How does an antibody grip a surface where acidic side chains lie beside the small and nonpolar groups of a helix? Carboxylates need polar partners to replace the water they lose, while nonpolar groups need a close fit. That is the problem posed by our target, a bacterial DUF1059 domain-containing protein.

Target sequence: MNTAFSYACKDCEGMEACPGKVIAATKDEVWKLMELHAVVAHGEDPSSWDADTRAYLGTLIKPA

The binder is an antibody Fv, with heavy (HC) and light (LC) variable domains.

Starting design: VH: QVQLVQSGAEVKKPGASVKVSCKAFGYTFTKHPMHWVRQAPGQGLEWVGWILRDEDDTRYAQKFQGRVTMTRDTSISTAYMELSRLRSDDTAVYYCARYRSPRKGGYEAYWGQGTMVTVSS VL: DIQMTQSPSSVSASVGDRVTIACQASQSISSHLNWYQQRPGKAPQLLIYKASNLESGVPSRFSGSGSGTDFTLTINSLQPEDFATYYCQQSKSSPLTFGGGTKLEIK

In silico complex, binder last:
């Protein structure tokens, strides 16, 4: 069986109050859902995330 | 107040290895990646690589791939960069640097004082 | 990799002058460009992040502009303490590449 991946928004520094969580079959799918969640739930623009921010966020993606 | 303090100068012969340390003060070390940048005498700045959180996730500039290893010890808030098979053109000041770029808010950059590594025969 | 081309490589100017330094990326980096000042024998210090935002404690005579591939650092009313080398750095993607530097000489 393939392992799924998850991201919990509360694990991100400064987002501790957000209950949002995404789970998908691949890390790439998790990234797409994470970015969409940031847009819909927080009004962010993911293109404003620089390399340092994206590296940090990537460390929050875990096997589900 | 954030502070990065690096280990002292090193003199090495070609073919040896060097391990530079960078101790972080004044913030939660485990939540922030550490960058390494070098500068040869009279030359510009060159990004060597970075190390991320507890997964030991690393990224190295292509020219250092296979010769550099970045590690960290979170129990003492210290990051390390080890460069092997040294050659004379590795002579440089090596800096650790932390960039804080939160999803919301400002941006901060903190640099260590630099560690001179001299490679001579 | 994204190459950063910085010009001029050096400039001589007088106290009170306006100096501009250019930085060009080989592909779009949006606004993910930082400017650093490095005084002789010291570590670089952040001046400007994300193209146009002054770091805390940086004098207002420094300003940055640009997006995409073309960026400018401007120093208005040059002061003696501004003698240093200036670097741009893209922060869009790894490897985080630097421009070649601009040495500012005050005369």
């Amino acid at each position: 069986m393939n392992t799924a991946f998850s991201y919990a928004c509360k694990d991100c520094e400064g987002m501790e109050a957000c209950p949002g969580k995404v789970i998908a079959a691949t890390k790439d799918e998790v990234w797409k859902l994470m970015e969409l969640h940031a847009v819909v739930a927080h009004g962010e623009d993911p293109s404003s995330w620089d390399a340092d921010t994206r590296a940090y966020l990537g460390t929050l993606i875990k096997p589900a | 107040q954030v502070q990065l303090v690096q280990s002292g100068a090193e003199v090495k012969k070609p073919g040896a290895s060097v391990k530079v340390s960078c101790k972080a003060f004044g913030y939660t070390f485990t939540k922030h990646p550490m960058h390494w940048v070098r500068q040869a005498p009279g030359q510009g700045l060159e990004w060597v690589g970075w190390i991320l959180r507890d997964e030991d996730d690393t990224r190295y500039a292509q020219k250092f791939q296979g010769r550099v290893t970045m590690t960290r010890d979170t129990s003492i808030s210290t990051a390390y960069m080890e460069l092997s098979r040294l050659r004379s053109d590795d002579t440089a000041v090596y800096y650790c640097a932390r960039y804080r770029s939160p999803r919301k808010g400002g941006y901060e950059a903190y640099w260590g004082q630099g560690t001179m590594v001299t490679v001579s025969s | 990799d994204i190459q950063m081309t910085q010009s001029p490589s050096s400039v001589s100017a007088s106290v009170g002058d306006r100096v501009t330094i250019a930085c060009q990326a080989s592909q779009s980096i949006s606004s993910h460009l930082n400017w650093y000042q490095q005084r002789p024998g010291k570590a670089p210090q952040l001046l400007i992040y994300k193209a146009s935002n002054l770091e805390s404690g940086v004098p207002s005579r420094f300003s940055g502009s640009g997006s995409g591939t073309d960026f400018t650092l401007t120093i208005n009313s040059l002061q003696p303490e501004d003698f240093a080398t200036y670097y741009c750095q893209q922060s869009k993607s790894s490897p985080l590449t630097f421009g070649g530097g601009t040495k500012l000489e005050i005369k």

All structures and binding effects here are inferred by computation, and none is measured. Binder residues carry HC or LC, and numbering runs sequentially along each chain rather than following an antibody scheme. Each candidate is made from, and compared with, the working design, meaning the best so far.

## Candidate 1: HC 108 and LC 93

Q: Which way does predicted binding move with HC Glu108Arg and LC Ser93Glu together?

A: Upward: predicted binding improves. HC 108, in CDR-H3, has no lasting target contact as either residue, and LC 93, in CDR-L3, only grazes target Ala51 before and after. The contacts do not explain the gain, and neither mutation can be credited alone. Both enter the working design.

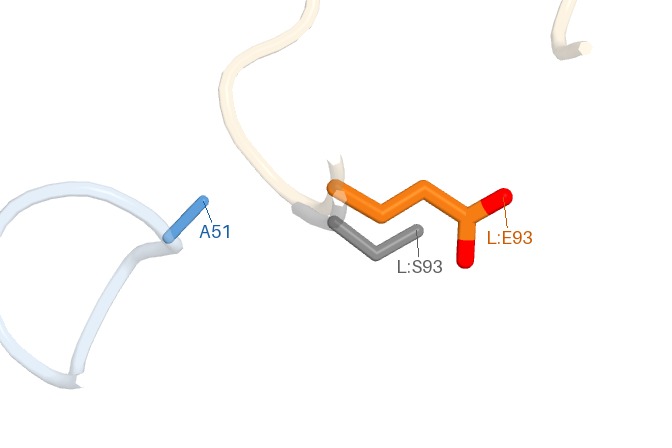
LC Ser93Glu near target Ala51, with the old side chain gray, the new one orange and the target blue. These views use one predicted model apiece and draw its polar contacts as dashes; the discussion ignores those that don't recur across predictions.

## Candidate 2: LC 32

Q: Does LC His32Asn sacrifice binding strength?

A: No, predicted strength improves. In CDR-L1, the histidine hydrogen-bonds to the backbone of target Ser47 and rests against target Ser48 and Asp50. Asparagine keeps just the Asp50 contact. A smaller polar side chain may sit more comfortably here, though the contacts alone do not account for the gain. We carry it forward.

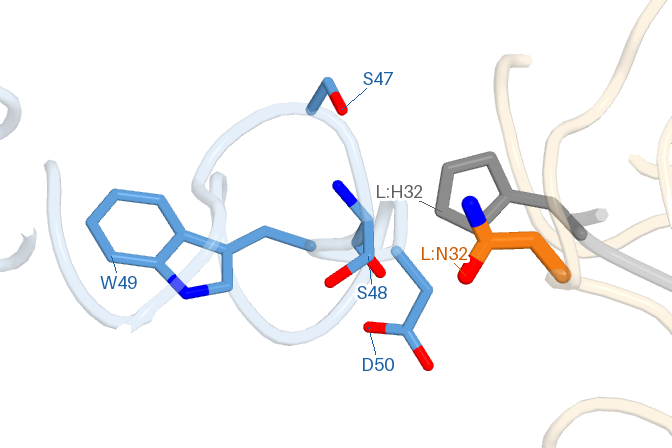
LC His32Asn with target Ser47, Ser48, Trp49 and Asp50.

## Candidate 3: HC 107

Q: Your verdict on HC Tyr107Arg: a help, a hindrance or neither?

A: A predicted hindrance. This CDR-H3 tyrosine only brushes target Asp50, whereas arginine makes a salt bridge and a backbone hydrogen bond with target Glu13. Elsewhere, HC Lys31 gains bonds to target Asp11 and Thr59 but leaves target Tyr56, and HC Trp50 leaves target Asp52. The new ion pairs apparently fail to repay this rearrangement, so tyrosine stays.

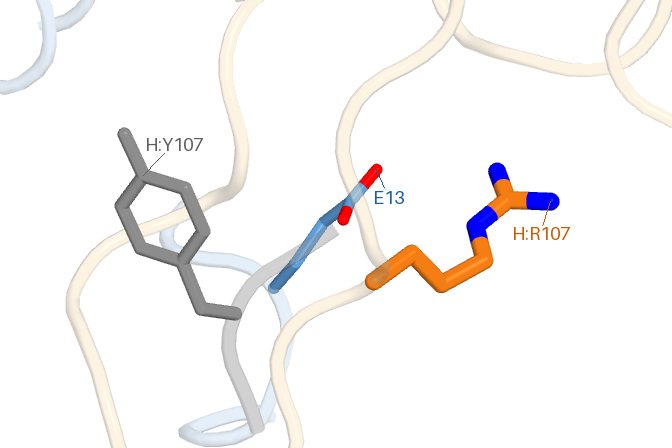
HC Tyr107Arg near target Glu13, with the old binder laid onto the new pose.

## Candidate 4: HC 107 again

Q: True or false: HC Tyr107Ala makes a weaker binder.

A: True, it is predicted to be far weaker. The variant cannot be placed reliably on the target, so its contacts are uncertain. Since both replacements fare worse although tyrosine hardly meets target Asp50, the ring may support the shape of CDR-H3. We retain it.

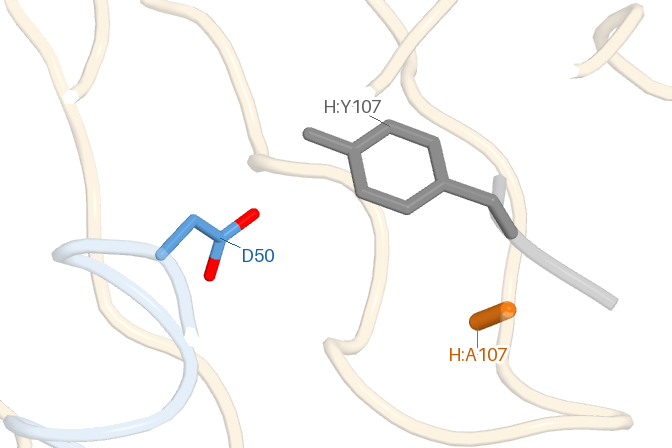
HC Tyr107Ala near target Asp50, with the variant laid onto the earlier design's pose.

## Candidate 5: HC 52

Q: In which direction does HC Leu52Ser send binding?

A: Sharply downward, in the prediction. From CDR-H2, leucine lies against Ala55 and Thr59 on the target helix, while serine merely skims Ala55. Those target residues offer methyl groups, which a short polar side chain probably cannot cover. Leucine stays.

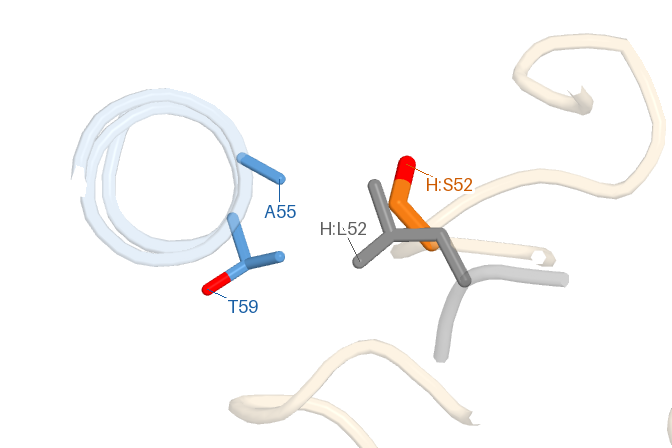
HC Leu52Ser with target Ala55 and Thr59.

## Candidate 6: HC 31 and HC 50

Q: Do HC Lys31Gln and HC Trp50Leu together cost binding strength?

A: Yes, a great deal of predicted strength. In CDR-H1, lysine contacts target Tyr56 and Leu60, and glutamine keeps only Tyr56. In CDR-H2, tryptophan covers target Ala51, Asp52 and Ala55, whereas leucine holds no steady contact. Losing the broad ring is a plausible cause, but the two effects cannot be separated. Neither mutation is kept.

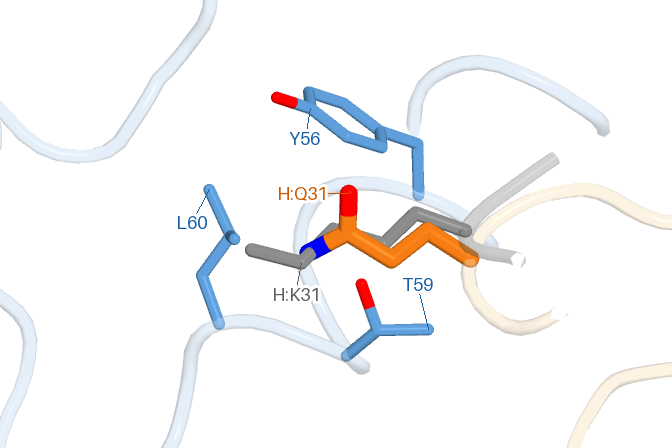
HC Lys31Gln with target Tyr56, Thr59 and Leu60.

## Candidate 7: HC 54 and LC 32

Q: How would you judge HC Asp54Glu with LC Asn32Gly: help, hindrance or neither?

A: A large predicted hindrance. HC 54, in CDR-H2, makes no sustained contact with either acid. At LC 32, glycine gives up asparagine's contact with target Asp50 and may also loosen the loop. That could explain the loss, although the HC mutation may contribute. We discard both.

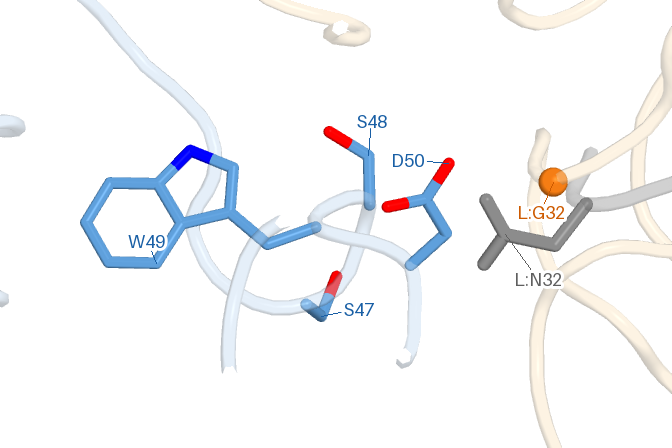
LC Asn32Gly with target Ser47, Ser48, Trp49 and Asp50.

## Candidate 8: HC 31 and HC 33

Q: True or false: HC Lys31Leu with HC Pro33Leu weakens binding.

A: True, modelled binding becomes much weaker. Leucine at HC 31 loses lysine's hold on target Tyr56 and Leu60, while HC 33 shifts from target Ala55 to Asp52. Lysine's reach and proline's rigidity may both help CDR-H1 meet the helix, but this pair isolates neither. The working design stands.

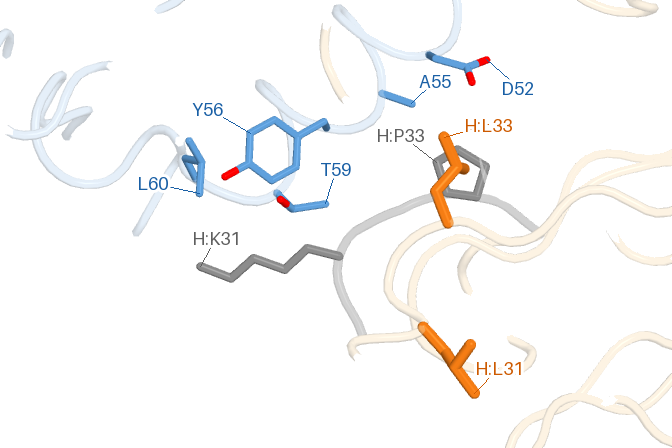
HC Pro33Leu and HC Lys31Leu with target Asp52, Ala55, Tyr56, Thr59 and Leu60.

## Candidate 9: LC 91

Q: Does LC Ser91Arg move binding up, down or not at all?

A: Up: computed binding improves. This CDR-L3 position keeps its backbone-to-backbone hydrogen bond with target Ala51, and arginine adds a salt bridge to target Asp52. HC Trp50 loses contact with that aspartate, but LC Leu96 meets target Ala51, HC Lys31 reaches target Thr59, and LC Asn32 bonds to the backbone of target Ser47. Pairing the carboxylate while preserving the backbone bond likely drives the gain. Arginine joins the working design.

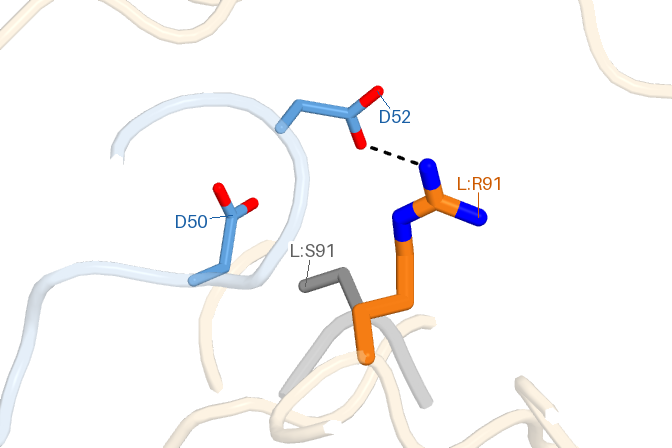
LC Ser91Arg with target Asp50 and Asp52.

## Candidate 10: HC 99

Q: Is binding strength sacrificed by HC Tyr99Leu?

A: Yes, the predicted loss is large. The CDR-H3 tyrosine presses against target Asp52, which leucine scarcely reaches. HC Ser101 also loses its hydrogen bond to target Asp50, and CDR-H1 loses packing on target Ala55 and Thr59. New contacts, including HC His35 and HC Trp50 against target Asp52, do not compensate. The ring may organize its neighbours, and we keep it.

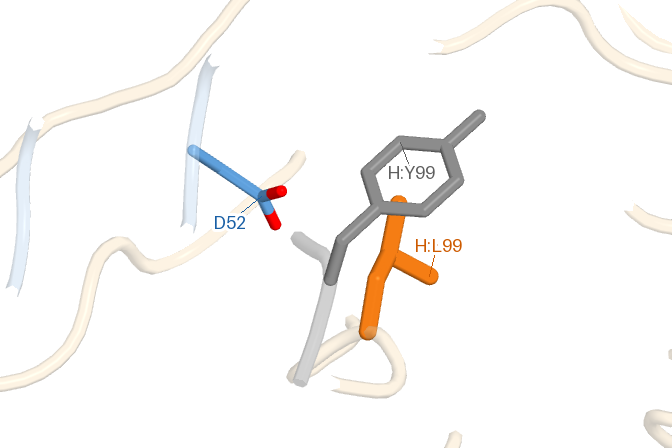
HC Tyr99Leu with target Asp52.

## Candidate 11: HC 53

Q: Would you call HC Arg53Thr a help, a hindrance or neither?

A: A hindrance, as modelled. Arginine extends from CDR-H2 to target Thr59, and threonine loses that contact. HC Lys31 and HC Leu52 also leave Thr59, and LC Asn32 loses its bond to target Ser47. With no salt bridge involved, arginine's length may matter more than its charge. It stays.

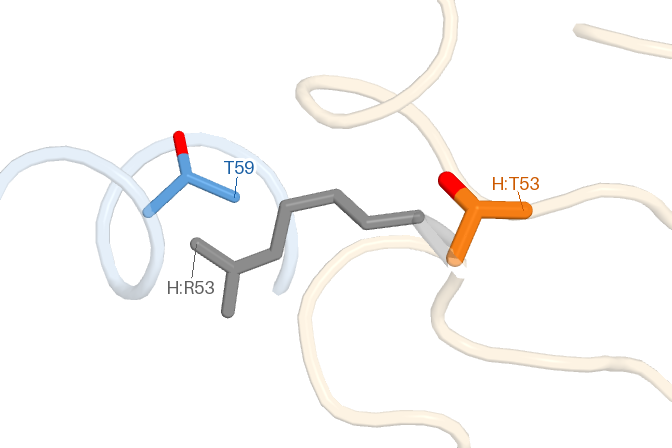
HC Arg53Thr with target Thr59.

## Candidate 12: LC 31

Q: True or false: LC Ser31Gln gives a weaker binder.

A: False; predicted binding barely shifts. Serine and glutamine both just graze target Ser48 from CDR-L1, so the longer amide seems to find no new partner. The working design keeps serine.

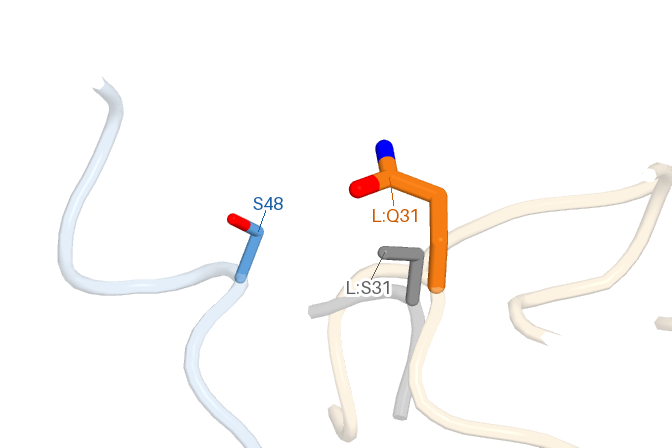
LC Ser31Gln with target Ser48.

## Candidate 13: HC 101

Q: Where does binding go with HC Ser101Tyr?

A: Downward: predicted binding deteriorates. This CDR-H3 serine hydrogen-bonds to target Asp50 and Thr53, with a backbone bond to Thr53 as well. Tyrosine loses these and only brushes Thr53. Although HC Lys104 gains target Gly14, HC Tyr99 leaves target Asp52, and HC Arg103 leaves target Trp49 and Leu57. The ring is probably too bulky to put its hydroxyl where serine does. Serine remains.

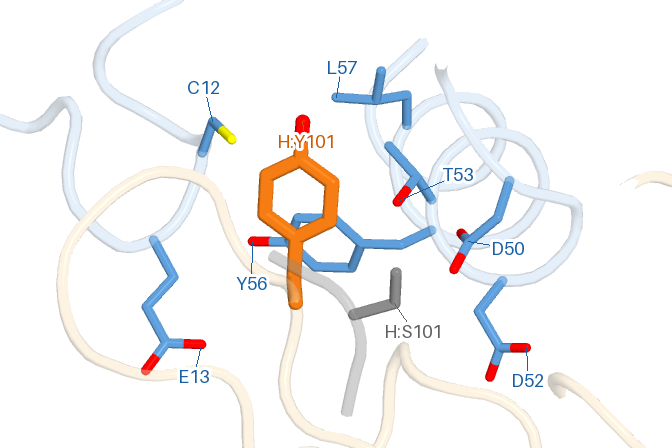
HC Ser101Tyr with target residues including Asp50, Asp52, Thr53 and Leu57.

## Candidate 14: HC 100

Q: Does HC Arg100Trp give up binding strength?

A: No, predicted strength is roughly preserved. In CDR-H3, arginine's salt bridge to target Glu13 becomes a hydrogen bond from tryptophan. CDR-L1 gains contacts with target Ser48, while some with target Ser47, Ala51 and Asp52 disappear. These exchanges may cancel, suggesting that this salt bridge is replaceable. With no clear gain, arginine stays.

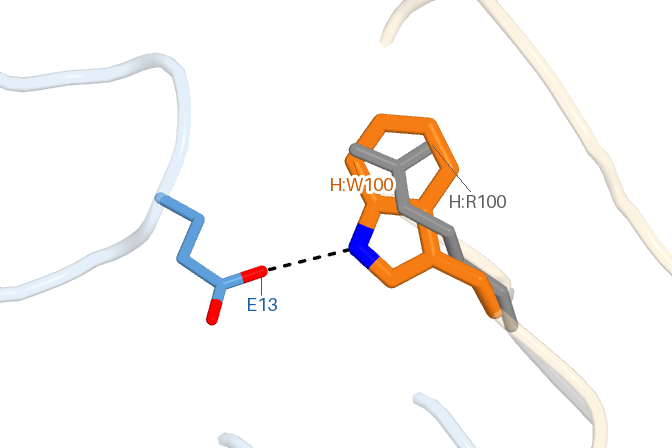
HC Arg100Trp with target Glu13.

## Candidate 15: HC 35 and HC 101

Q: What is your verdict on HC His35Asp with HC Ser101Phe?

A: A severe predicted hindrance. In CDR-H1, histidine's hydrogen bond to target Asp52 vanishes, and the new acid may be repelled by that carboxylate. Phenylalanine trades serine's bonds to target Asp50 and Thr53 for packing on target Asp52 and Tyr56. Among other shifts, HC Tyr107 bonds to target Asp52 while HC Tyr99 leaves it. Lost polar pairing probably matters, but we cannot divide the blame. Both mutations are dropped.

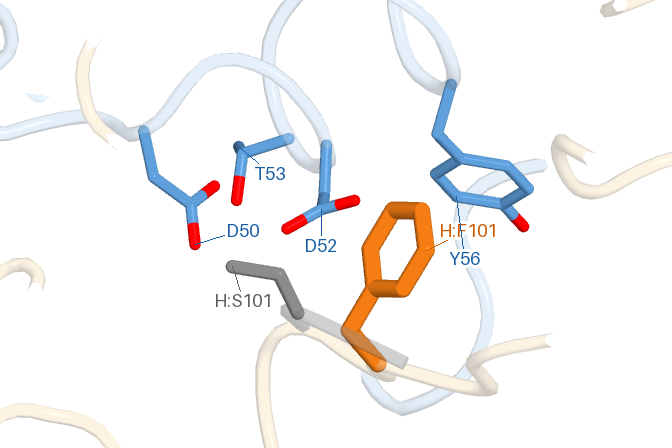
HC Ser101Phe with target Asp50, Asp52, Thr53 and Tyr56.

## Candidate 16: LC 31 again

Q: True or false: LC Ser31Thr weakens the binder.

A: False; expected binding is about the same. Threonine, like serine and glutamine, makes only glancing contact with target Ser48, which suggests a tolerant position at the rim. We keep serine.

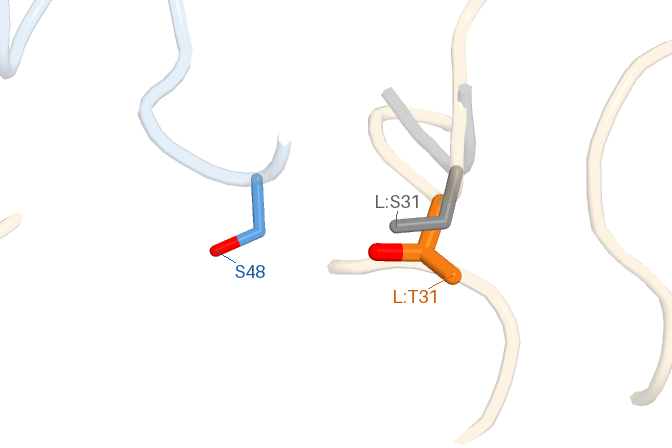
LC Ser31Thr with target Ser48.

## What this target wants

The best design is candidate 9, carrying HC Glu108Arg, LC His32Asn, LC Ser91Arg and LC Ser93Glu. It is predicted to bind far better than the start, and its interface is modelled with confidence.

Final design: VH: QVQLVQSGAEVKKPGASVKVSCKAFGYTFTKHPMHWVRQAPGQGLEWVGWILRDEDDTRYAQKFQGRVTMTRDTSISTAYMELSRLRSDDTAVYYCARYRSPRKGGYRAYWGQGTMVTVSS VL: DIQMTQSPSSVSASVGDRVTIACQASQSISSNLNWYQQRPGKAPQLLIYKASNLESGVPSRFSGSGSGTDFTLTINSLQPEDFATYYCQQRKESPLTFGGGTKLEIK

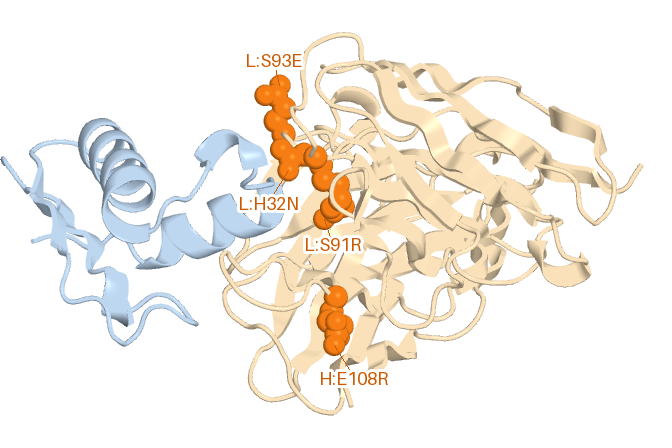
The whole final complex, with the target pale blue, the binder pale orange and side chains that differ from the start as orange spheres.

Around target Asp50, Asp52 and Thr53, the predictions favor well-placed polar partners: a small hydroxyl at HC 101, asparagine at LC 32 and arginine at LC 91, alongside the ring of HC Tyr99. HC His35 also bonds to target Asp52, though it is changed only in a pair. HC Arg103 forms a salt bridge with target Glu44, bonds to target Tyr7 and lies against target Cys12, Met15, Trp49 and Leu57, but no candidate tests it.

Along the helix from target Ala51 to Leu60, the predictions favor coverage and reach: nonpolar HC Leu52, long HC Arg53 and, on evidence from paired mutations only, HC Trp50, HC Lys31 and HC Pro33. They also favor tyrosine at HC 107 despite its slight contact, while LC 31 and HC 100 tolerate the replacements tried.

They disfavor shrinking the side chains that cover the helix, putting a bulky ring at HC 101, and gaining a salt bridge at the price of a wider rearrangement.